# Side-chain swaps in an antibody against a Pseudonocardiaceae carrier domain-containing protein

The antibody Fv considered here covers a largely charged surface of a carrier domain-containing protein from Pseudonocardiaceae. The site comprises the N-terminal loop, the acidic face of the following helix, an arginine from another helix and a patch near the C-terminus.

Target sequence: MTTRPGTRDEVFAEISTMLLRVLDQYGLEDVEITADTTFHEDLGLESIDLVTVGSMLTERYGHTVNLAAFLADLDLDEIIGLRVSLLVDFVLSQLSSTVTAER

Starting antibody: VH: QVQLVQSGAEVKKPGASVKVSCKASGYTSDVDFIHWVRQAPGQGLEWMGWILVISGPTNYAQKVQGRVTMTADTSTSTAYMDLRSLRSDDTAVYYCARKDDDTGGLVWGQGTTVTVSS VL: DIVMTQTPLSLSVTPGQPASISCKSSQSVVYGDSETFLYWYLQKPGQPPQLLIYEASNRASGVPDRFSGSGSGTDFTLKISRVEAEDVGIYYCMQKFETPATFGQGTKVEIK

Predicted starting complex, target first:
């Protein structure tokens, strides 16, 4: 089942919720997340945490949202500098590309 | 199908507050966002904001920023919209609405009439 | 904010005749090559709005095929091929491309 995308702000809120759940398992509270927040520098998260987030994205949005496959096409510098806005845009791009074929 | 059932009509004086409830019925956990939209008598639809019910984030329209609080109680599947410092131009029908996953469009509750008069 | 402009604001239609409503957005509501965040609602007297058309051109479940939507980018049209008495009400276009979601002014459709 493929979820149609909401607004960019709605997807941002969902992704922020996923990130806060990951941060919570490290005992971090009161973290502010913005579109410009970086995964590594600002949140202190590592590549294993991207695997966790990727699983959450697939569970929420379906199998067409595959973060690992997306990251495989990025340079190391792009991965290190990954911002929340990129995750939002990735989700939006994946849901857009699959909607017409499956309906 | 998830249905949205809102609380009953309210009559308030200027300066008071109103809290409108919106209960999801039909037993489901797939209600993610609740939008609030109002409609003044004889006027069009005005978006007020949304809440992501599972985790609480909100986004409020600038016109009501500072006067509105949207909350949710996941244990009762109920969202709330609290509008404070009421003015006569807040007289409207207030709707809650959820995003339909199949269409991306909004599915609306029955509306709650709020009348603000001195 | 994306401004949604509907024309006309009022229509008086002889039963069985066609009707056409225009909705123009102040900026594109199309994401990429395919996703269009443009919706049409009908609000009958005393009722909440109900979805007619999603993503500019798709009829919602249970909507008669006399309703059709078209358009892209910033220009959108709702057509009713034969207006019936049950079609009376106010029609709104809405965008959900970005927050805040915004609506057109509404088009009141009446039978004469």
């Amino acid at each position: 089942m493929t979820t149609r995308p909401g607004t960019r702000d709605e997807v941002f809120a969902e992704i922020s919720t996923m990130l806060l759940r990951v941060l919570d398992q490290y005992g971090l509270e009161d973290v502010e997340i913005t579109a410009d927040t970086t995964f590594h520098e600002d949140l202190g998260l590592e590549s294993i945490d991207l695997v966790t987030v990727g699983s959450m994205l697939t569970e929420r949005y379906g199998h067409t949202v595959n973060l690992a496959a997306f990251l495989a096409d990025l340079d190391l510098d792009e991965i290190i500098g990954l911002r929340v806005s990129l995750l939002v845009d990735f989700v939006l791009s994946q849901l857009s590309s699959t909607v017409t074929a499956e309906r | 199908q998830v249905q949205l059932v809102q609380s009953g009509a309210e009559v308030k004086k200027p300066g008071a507050s109103v809290k409108v409830s919106c209960k999801a019925s039909g037993y489901t956990s797939d209600v993610d966002f609740i939008h609030w939209v109002r409609q003044a008598p004889g006027q069009g639809l005005e978006w007020m904001g949304w809440i992501l019910v599972i985790s609480g984030p909100t986004n409020y329209a600038q016109k009501v920023q500072g006067r509105v609080t949207m909350t949710a109680d996941t244990s009762t599947s109920t969202a709330y919209m609290d509008l404070r410092s009421l003015r006569s131009d807040d007289t409207a029908v207030y709707y809650c609405a959820r995003k339909d996953d199949d269409t991306g469009g909004l599915v609306w509750g029955q509306g709650t009439t709020v009348t603000v008069s001195s | 904010d994306i401004v949604m402009t509907q024309t006309p604001l009022s229509l008086s239609v002889t039963p069985g005749q066609p009707a056409s409503i225009s909705c123009k957005s102040s900026q594109s509501v199309v994401y990429g090559d395919s996703e269009t965040f443009l919706y049409w609602y009908l609000q009958k007297p005393g009722q909440p709005p109900q979805l007619l058309i999603y993503e500019a051109s798709n009829r919602a479940s249970g909507v008669p095929d006399r309703f059709s939507g078209s358009g892209s980018g910033t220009d959108f049209t709702l057509k009713i091929s034969r207006v019936e008495a049950e079609d009376v009400g106010i029609y709104y276009c809405m965008q959900k491309f970005e927050t805040p979601a915004t609506f057109g002014q509404g088009t009141k459709v009446e039978i004469k």

HC and LC denote the antibody's heavy and light chains, each numbered sequentially; residues without a chain label belong to the target. All structures and binding effects are computed and would have to be verified by experiment. Each design is made from, and compared with, the best so far, called the template.

## HC p.Phe33Leu and HC p.Ile54Pro

Together, these swaps are predicted to diminish binding. In the template, HC Phe33 in CDR-H1 rests against Glu10, Ala13 and Glu14, while HC Ile54 in CDR-H2 makes no lasting contact. The variant cannot be placed reliably, but leucine may cover less of the helix, and proline may distort its loop.

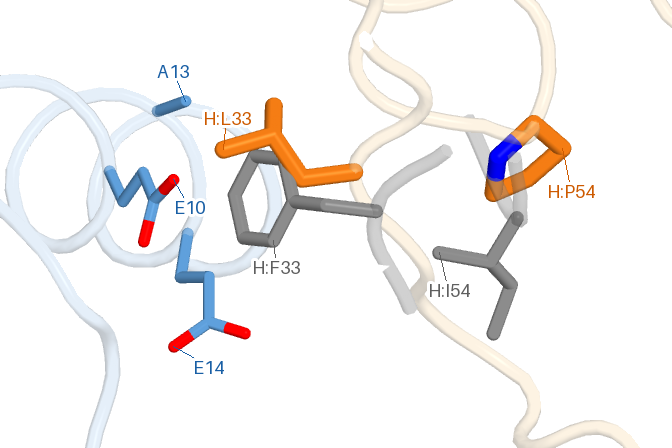
HC p.Phe33Leu and HC p.Ile54Pro, with old side chains gray, new ones orange and target Glu10, Ala13 and Glu14 blue. Throughout, dashed lines are the polar contacts of just the one model drawn; the text follows the consensus of the predictions, so the two can differ.

## HC p.Lys99Asn and LC p.Thr99Leu

Predicted affinity decreases with this pair. HC Lys99 in CDR-H3 hydrogen-bonds to the Arg4 backbone, and LC Thr99 in CDR-L3 lies against Asp9. The new arrangement is uncertain; asparagine may be too short, and leucine offers a carboxylate no polar partner.

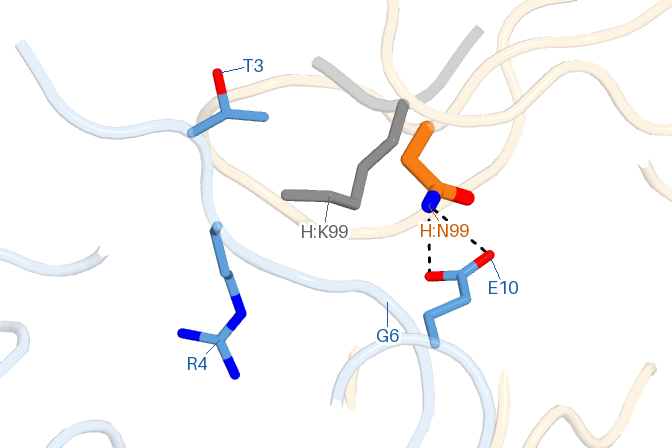
HC p.Lys99Asn near target Arg4, Gly6 and Glu10.

## HC p.Asp101Trp and LC p.Thr99Asn

The predicted effect is strongly negative. HC Asp101 in CDR-H3 touches Thr3 and pairs backbone to backbone with Arg4. No dependable complex emerges, but tryptophan could crowd this close approach while the LC swap disturbs packing at Asp9.

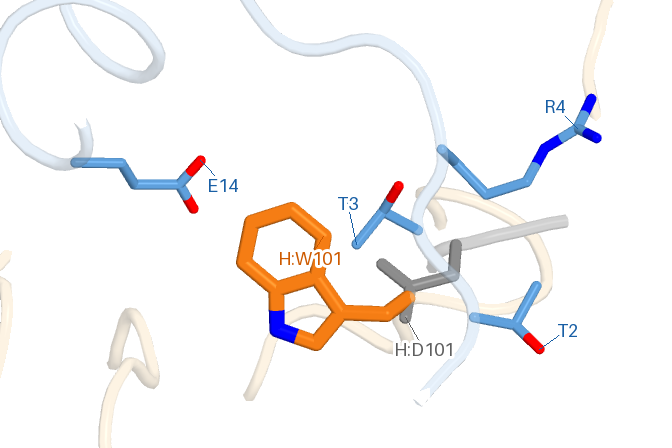
HC p.Asp101Trp beside target Thr3 and Arg4.

## HC p.Phe33Ala and HC p.Asp102Ser

Here predicted affinity decreases sharply. Alanine removes the ring covering Glu10, Ala13 and Glu14, plausibly leaving a gap, although the variant's position is unresolved. HC Asp102 bonds to Arg4 through its backbone, which serine could in principle also do.

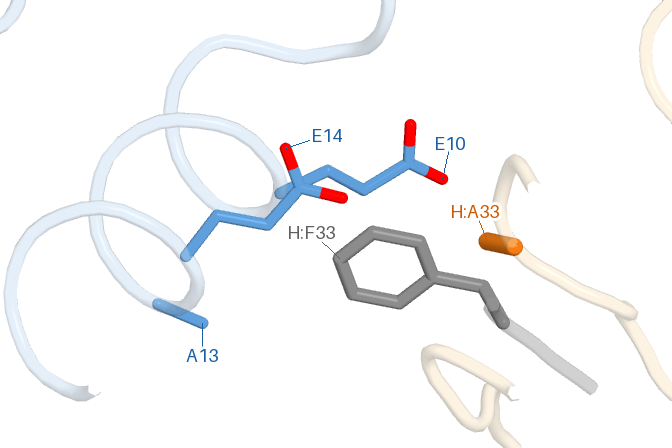
HC p.Phe33Ala facing target Glu10, Ala13 and Glu14.

## HC p.Leu52Lys and LC p.Phe37Trp

This design is predicted to diminish binding greatly. HC Leu52 in CDR-H2 sits against Ala13 and Glu14, and LC Phe37 in CDR-L1 grazes Pro5 and Gly6. Without a trustworthy model, a charge buried against alanine and an oversized ring remain only possible causes.

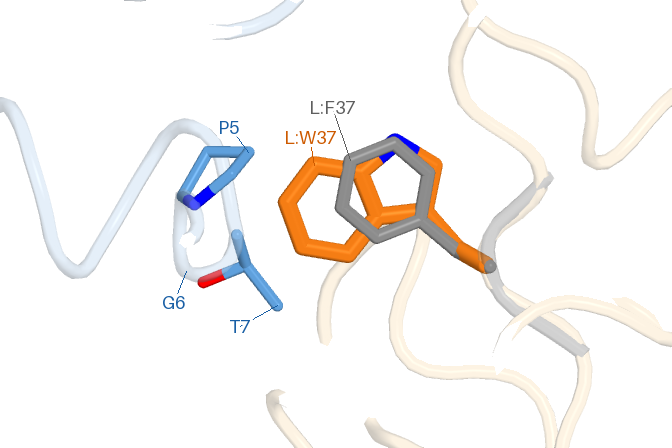
LC p.Phe37Trp, overlaid on the template's pose, near target Pro5, Gly6 and Thr7.

## HC p.Val31Tyr and LC p.Thr99Ser

Predicted affinity increases greatly, and both swaps enter the template. HC Val31 in CDR-H1 has no stable partner, whereas tyrosine spans Glu14, Thr17, Met18 and Arg60 and hydrogen-bonds to Arg21. A ring tipped with a hydroxyl suits such a mixed polar and nonpolar patch.

LC Ser99 stays against Asp9 and adds backbone and side-chain hydrogen bonds to it. Elsewhere, HC Asp101 gains a salt bridge to Arg60, and HC Leu52 leaves Glu14. Either swap, or both, may account for the gain.

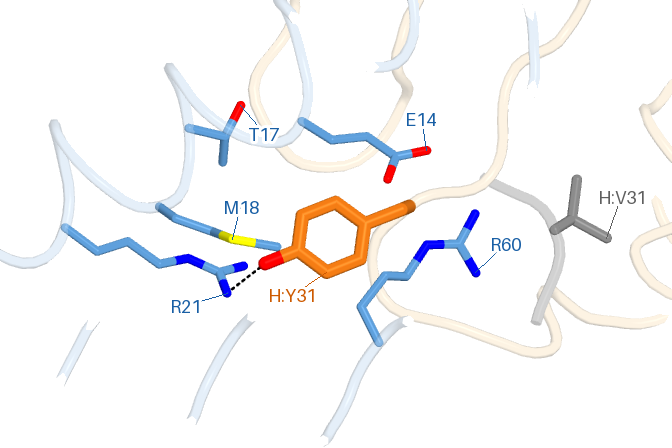
HC p.Val31Tyr, with the old binder overlaid on the new pose, among target Glu14, Thr17, Met18, Arg21 and Arg60.

## HC p.Tyr31Ile, HC p.Trp50Asn and HC p.Gly104Gln

These three swaps have a strongly negative predicted effect. They remove both the new tyrosine and the CDR-H2 tryptophan covering Asp9, Glu10 and Ala13, and add bulk where HC Gly104 skims Arg4. Lost aromatic surface is a likely cause, though no reliable structure confirms it.

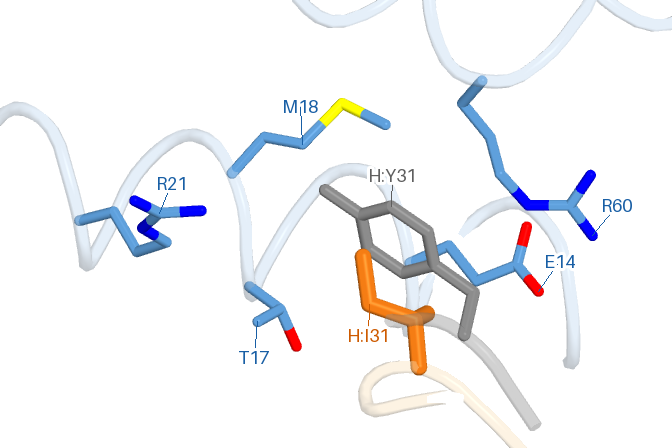
HC p.Tyr31Ile near target Thr17, Met18 and Arg21.

## HC p.Asp102Lys and LC p.Tyr54Leu

The pair is predicted to boost binding and is carried forward. HC Lys102 keeps the backbone bond to Arg4 and also reaches Met1, while framework residue LC Leu54 contacts Arg4 as tyrosine does. Lysine's long aliphatic stem may suit methionine. However, HC His35 loses its bond to Glu10, and LC Tyr31 its contacts with Asp89 and Ser93, so the contacts explain the gain only partly.

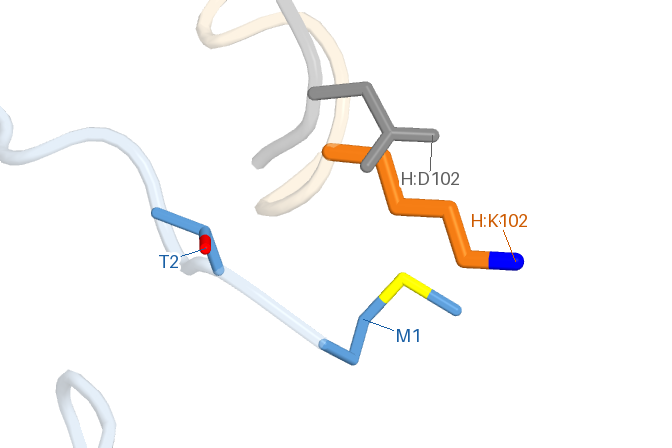
HC p.Asp102Lys beside target Met1 and Thr2.

## HC p.Lys102Asp, LC p.Phe37Tyr and LC p.Ala101Tyr

With this combination, predicted affinity decreases. LC Tyr37 bonds to the Gly6 backbone, and LC Tyr101 in CDR-L3 bonds to Thr7 and Glu10, where alanine makes no steady contact. Meanwhile, HC Asp102 gives up Met1, HC Trp50 loses its bond to Asp9, and HC Lys99 trades Arg4 and Gly6 for a salt bridge with Glu10. These losses may outweigh the new bonds.

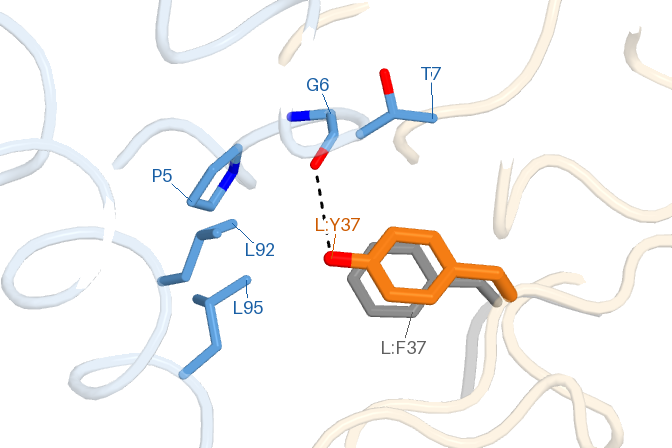
LC p.Phe37Tyr near target Pro5, Gly6 and Leu95.

## HC p.Ile54Leu, HC p.Lys99Phe and LC p.Lys96Ala

A large decrease in predicted affinity follows. HC Ile54 only brushes Thr17 and Arg21, as LC Lys96 does Pro5 to Thr7, but HC Lys99 engages Gly6 and the Arg4 backbone. Phenylalanine cannot supply that hydrogen bond, a tentative explanation because the variant has no well-defined placement.

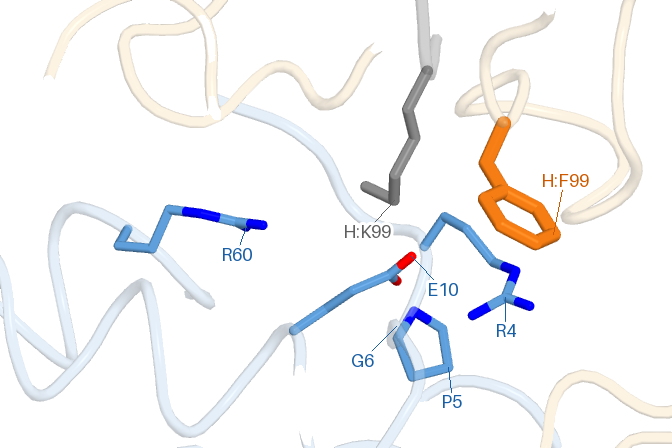
HC p.Lys99Phe among target Arg4, Gly6 and Glu10.

## HC p.Tyr31Val and HC p.Lys102Leu

These swaps are predicted to diminish binding markedly. Of the tyrosine's partners, HC Val31 retains only Arg60. HC Leu102 still touches Met1 but loses the backbone bond to Arg4. The result fits an important role for the tyrosine without isolating it.

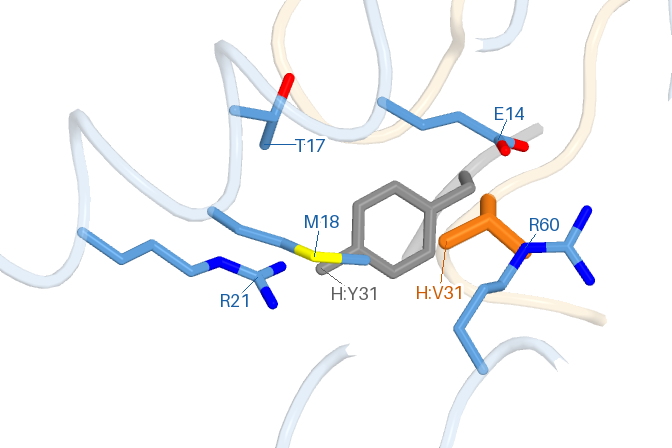
HC p.Tyr31Val facing target Met18, Arg21 and Arg60.

## HC p.Lys99Tyr and LC p.Tyr31Leu

The predicted effect is large and negative. HC Tyr99 engages Glu10 instead of Arg4 and Gly6, and LC Leu31 in CDR-L1 loses the ring's contact with Leu92. The salt bridge from HC Asp101 to Arg60 also disappears, as do hydrogen bonds to Asp9, suggesting a disturbance that spreads across the interface.

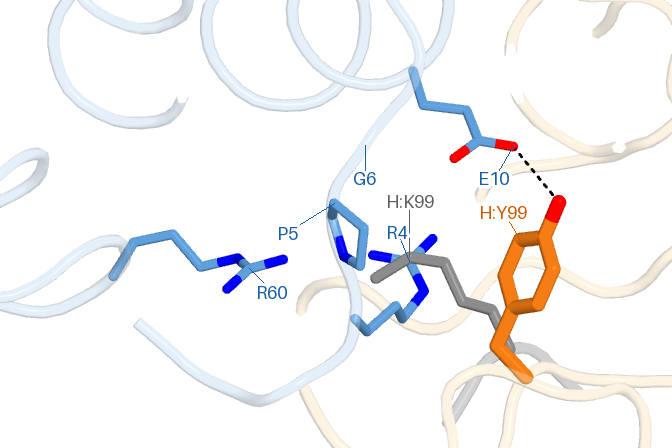
HC p.Lys99Tyr near target Arg4, Glu10 and Arg60.

## HC p.Phe33Leu and HC p.Asn59Ser

Shrinking both side chains decreases predicted affinity steeply. HC Leu33 touches Glu10 but no longer Ala13 or Glu14. In CDR-H2, HC Ser59 lacks asparagine's bond to Asp9, and HC Trp50 loses its own. Both replacements appear too small to cover this helix face.

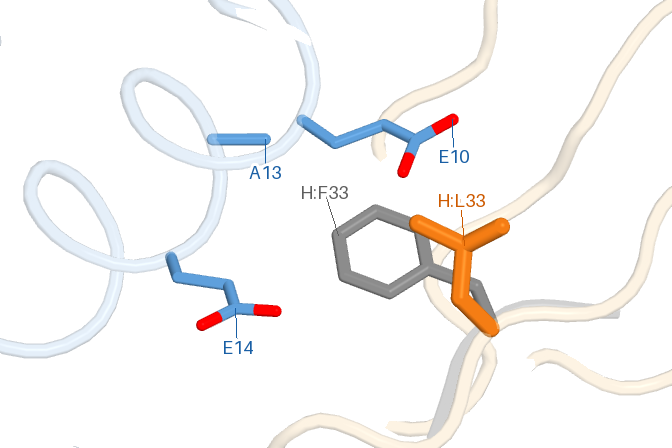
HC p.Phe33Leu opposite target Glu10, Ala13 and Glu14.

## LC p.Phe97Leu and LC p.Ser99Asn

This CDR-L3 pair is predicted to diminish binding. LC Leu97 remains at the fringe of Thr7 and Arg8, and LC Asn99 still bonds to Asp9. Apart from a lost bond between HC Trp50 and Asp9, the contacts offer little explanation.

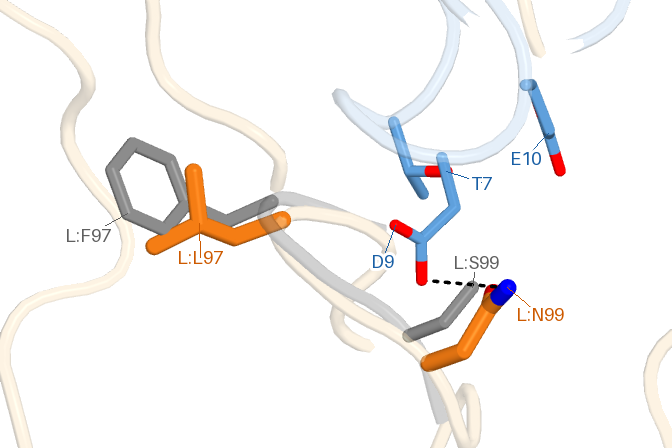
LC p.Ser99Asn and LC p.Phe97Leu beside target Thr7, Asp9 and Glu10.

## HC p.Lys99Met and LC p.Glu55Asp

The two swaps have a negative predicted effect. Methionine removes a positive charge near Arg60 but scarcely reaches Gly6 and Glu10; the bond to Arg4 goes, as does that from HC Lys102. LC Asp55 in CDR-L2 preserves the Arg4 salt bridge. New bridges from LC Glu35 to Arg4 and LC Lys96 to Glu10 apparently do not compensate.

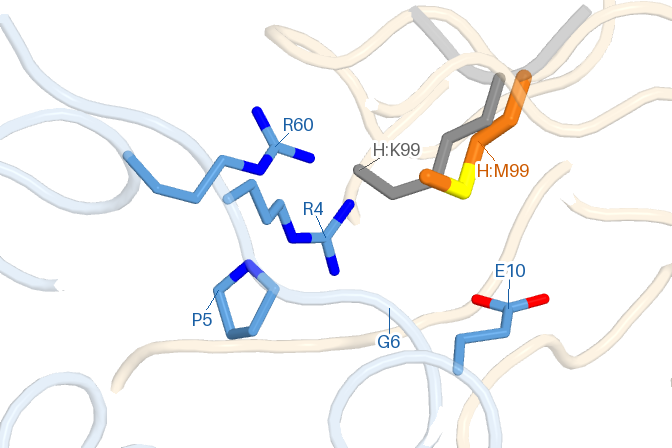
HC p.Lys99Met among target Arg4, Gly6, Glu10 and Arg60.

## LC p.Phe37Tyr, LC p.Lys96Ser and LC p.Ala101Tyr

Predicted affinity increases, and all three swaps are kept. Where phenylalanine simply rests on Pro5, LC Tyr37 bonds to its backbone and lies against Arg4 and Leu95. LC Tyr101 adds packing and a hydrogen bond at Glu10, while LC Ser96 only skims Thr7. HC Lys99 leaves Arg4, Gly6 and the like charge of Arg60 to pair with Glu10, and LC Glu35 pairs with Arg4.

The same tyrosines fare worse alongside HC Asp102 and LC Lys96, so context matters. Serine may make room for the rings, HC Lys102 may supply the difference, or both.

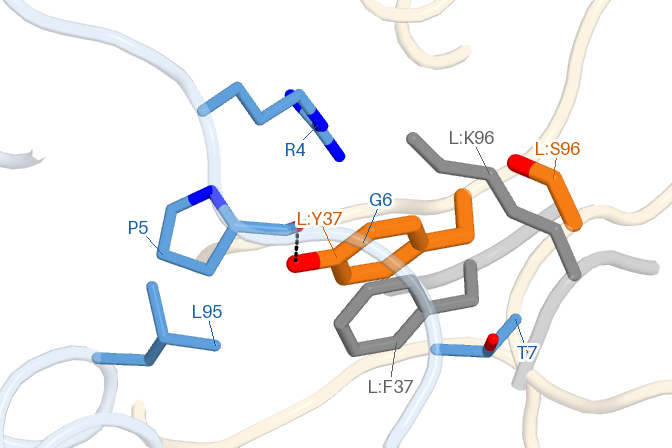
LC p.Phe37Tyr and LC p.Lys96Ser near target Arg4, Pro5, Thr7 and Leu95.

## What the target asks of a binder

This last design is the best overall, with predicted affinity far above the start and a confidently modelled interface. It combines HC p.Val31Tyr and p.Asp102Lys with LC p.Phe37Tyr, p.Tyr54Leu, p.Lys96Ser, p.Thr99Ser and p.Ala101Tyr.

Final antibody: VH: QVQLVQSGAEVKKPGASVKVSCKASGYTSDYDFIHWVRQAPGQGLEWMGWILVISGPTNYAQKVQGRVTMTADTSTSTAYMDLRSLRSDDTAVYYCARKDDKTGGLVWGQGTTVTVSS VL: DIVMTQTPLSLSVTPGQPASISCKSSQSVVYGDSETYLYWYLQKPGQPPQLLILEASNRASGVPDRFSGSGSGTDFTLKISRVEAEDVGIYYCMQSFESPYTFGQGTKVEIK

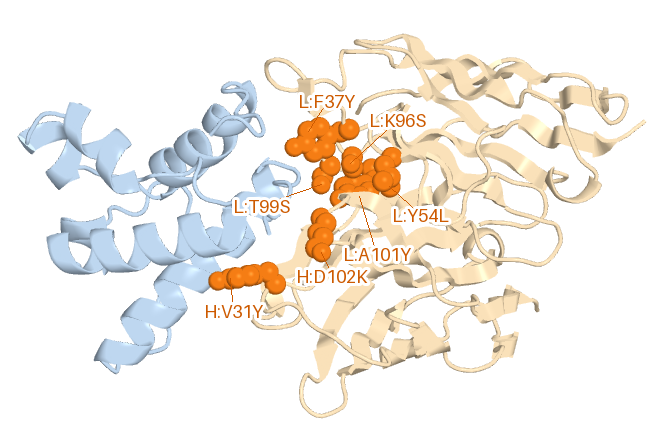
The final complex, with the target pale blue, the binder pale orange and side chains that differ from the start as orange spheres.

Because swaps always come in groups, individual preferences are inferences. The predictions favor aromatic cover of the target's first helix by HC Tyr31, HC Phe33 and HC Trp50, with nonpolar HC Leu52 over Ala13. They also favor polar partners for its acids: HC Asn59 and LC Ser99 for Asp9, and HC Lys99 and LC Tyr101 for Glu10. Along the N-terminal loop, they favor HC Lys102 against Met1, with LC Tyr37 and the acidic LC Glu35 and LC Glu55 around Arg4. HC Asp101 links that loop to Arg60.

The predictions disfavor shrinking the heavy-chain aromatics, replacing HC Lys99 with a neutral residue, or adding bulk at HC position 101 or LC position 99. New hydrogen bonds alone do not ensure higher predicted affinity when established contacts are lost along the way.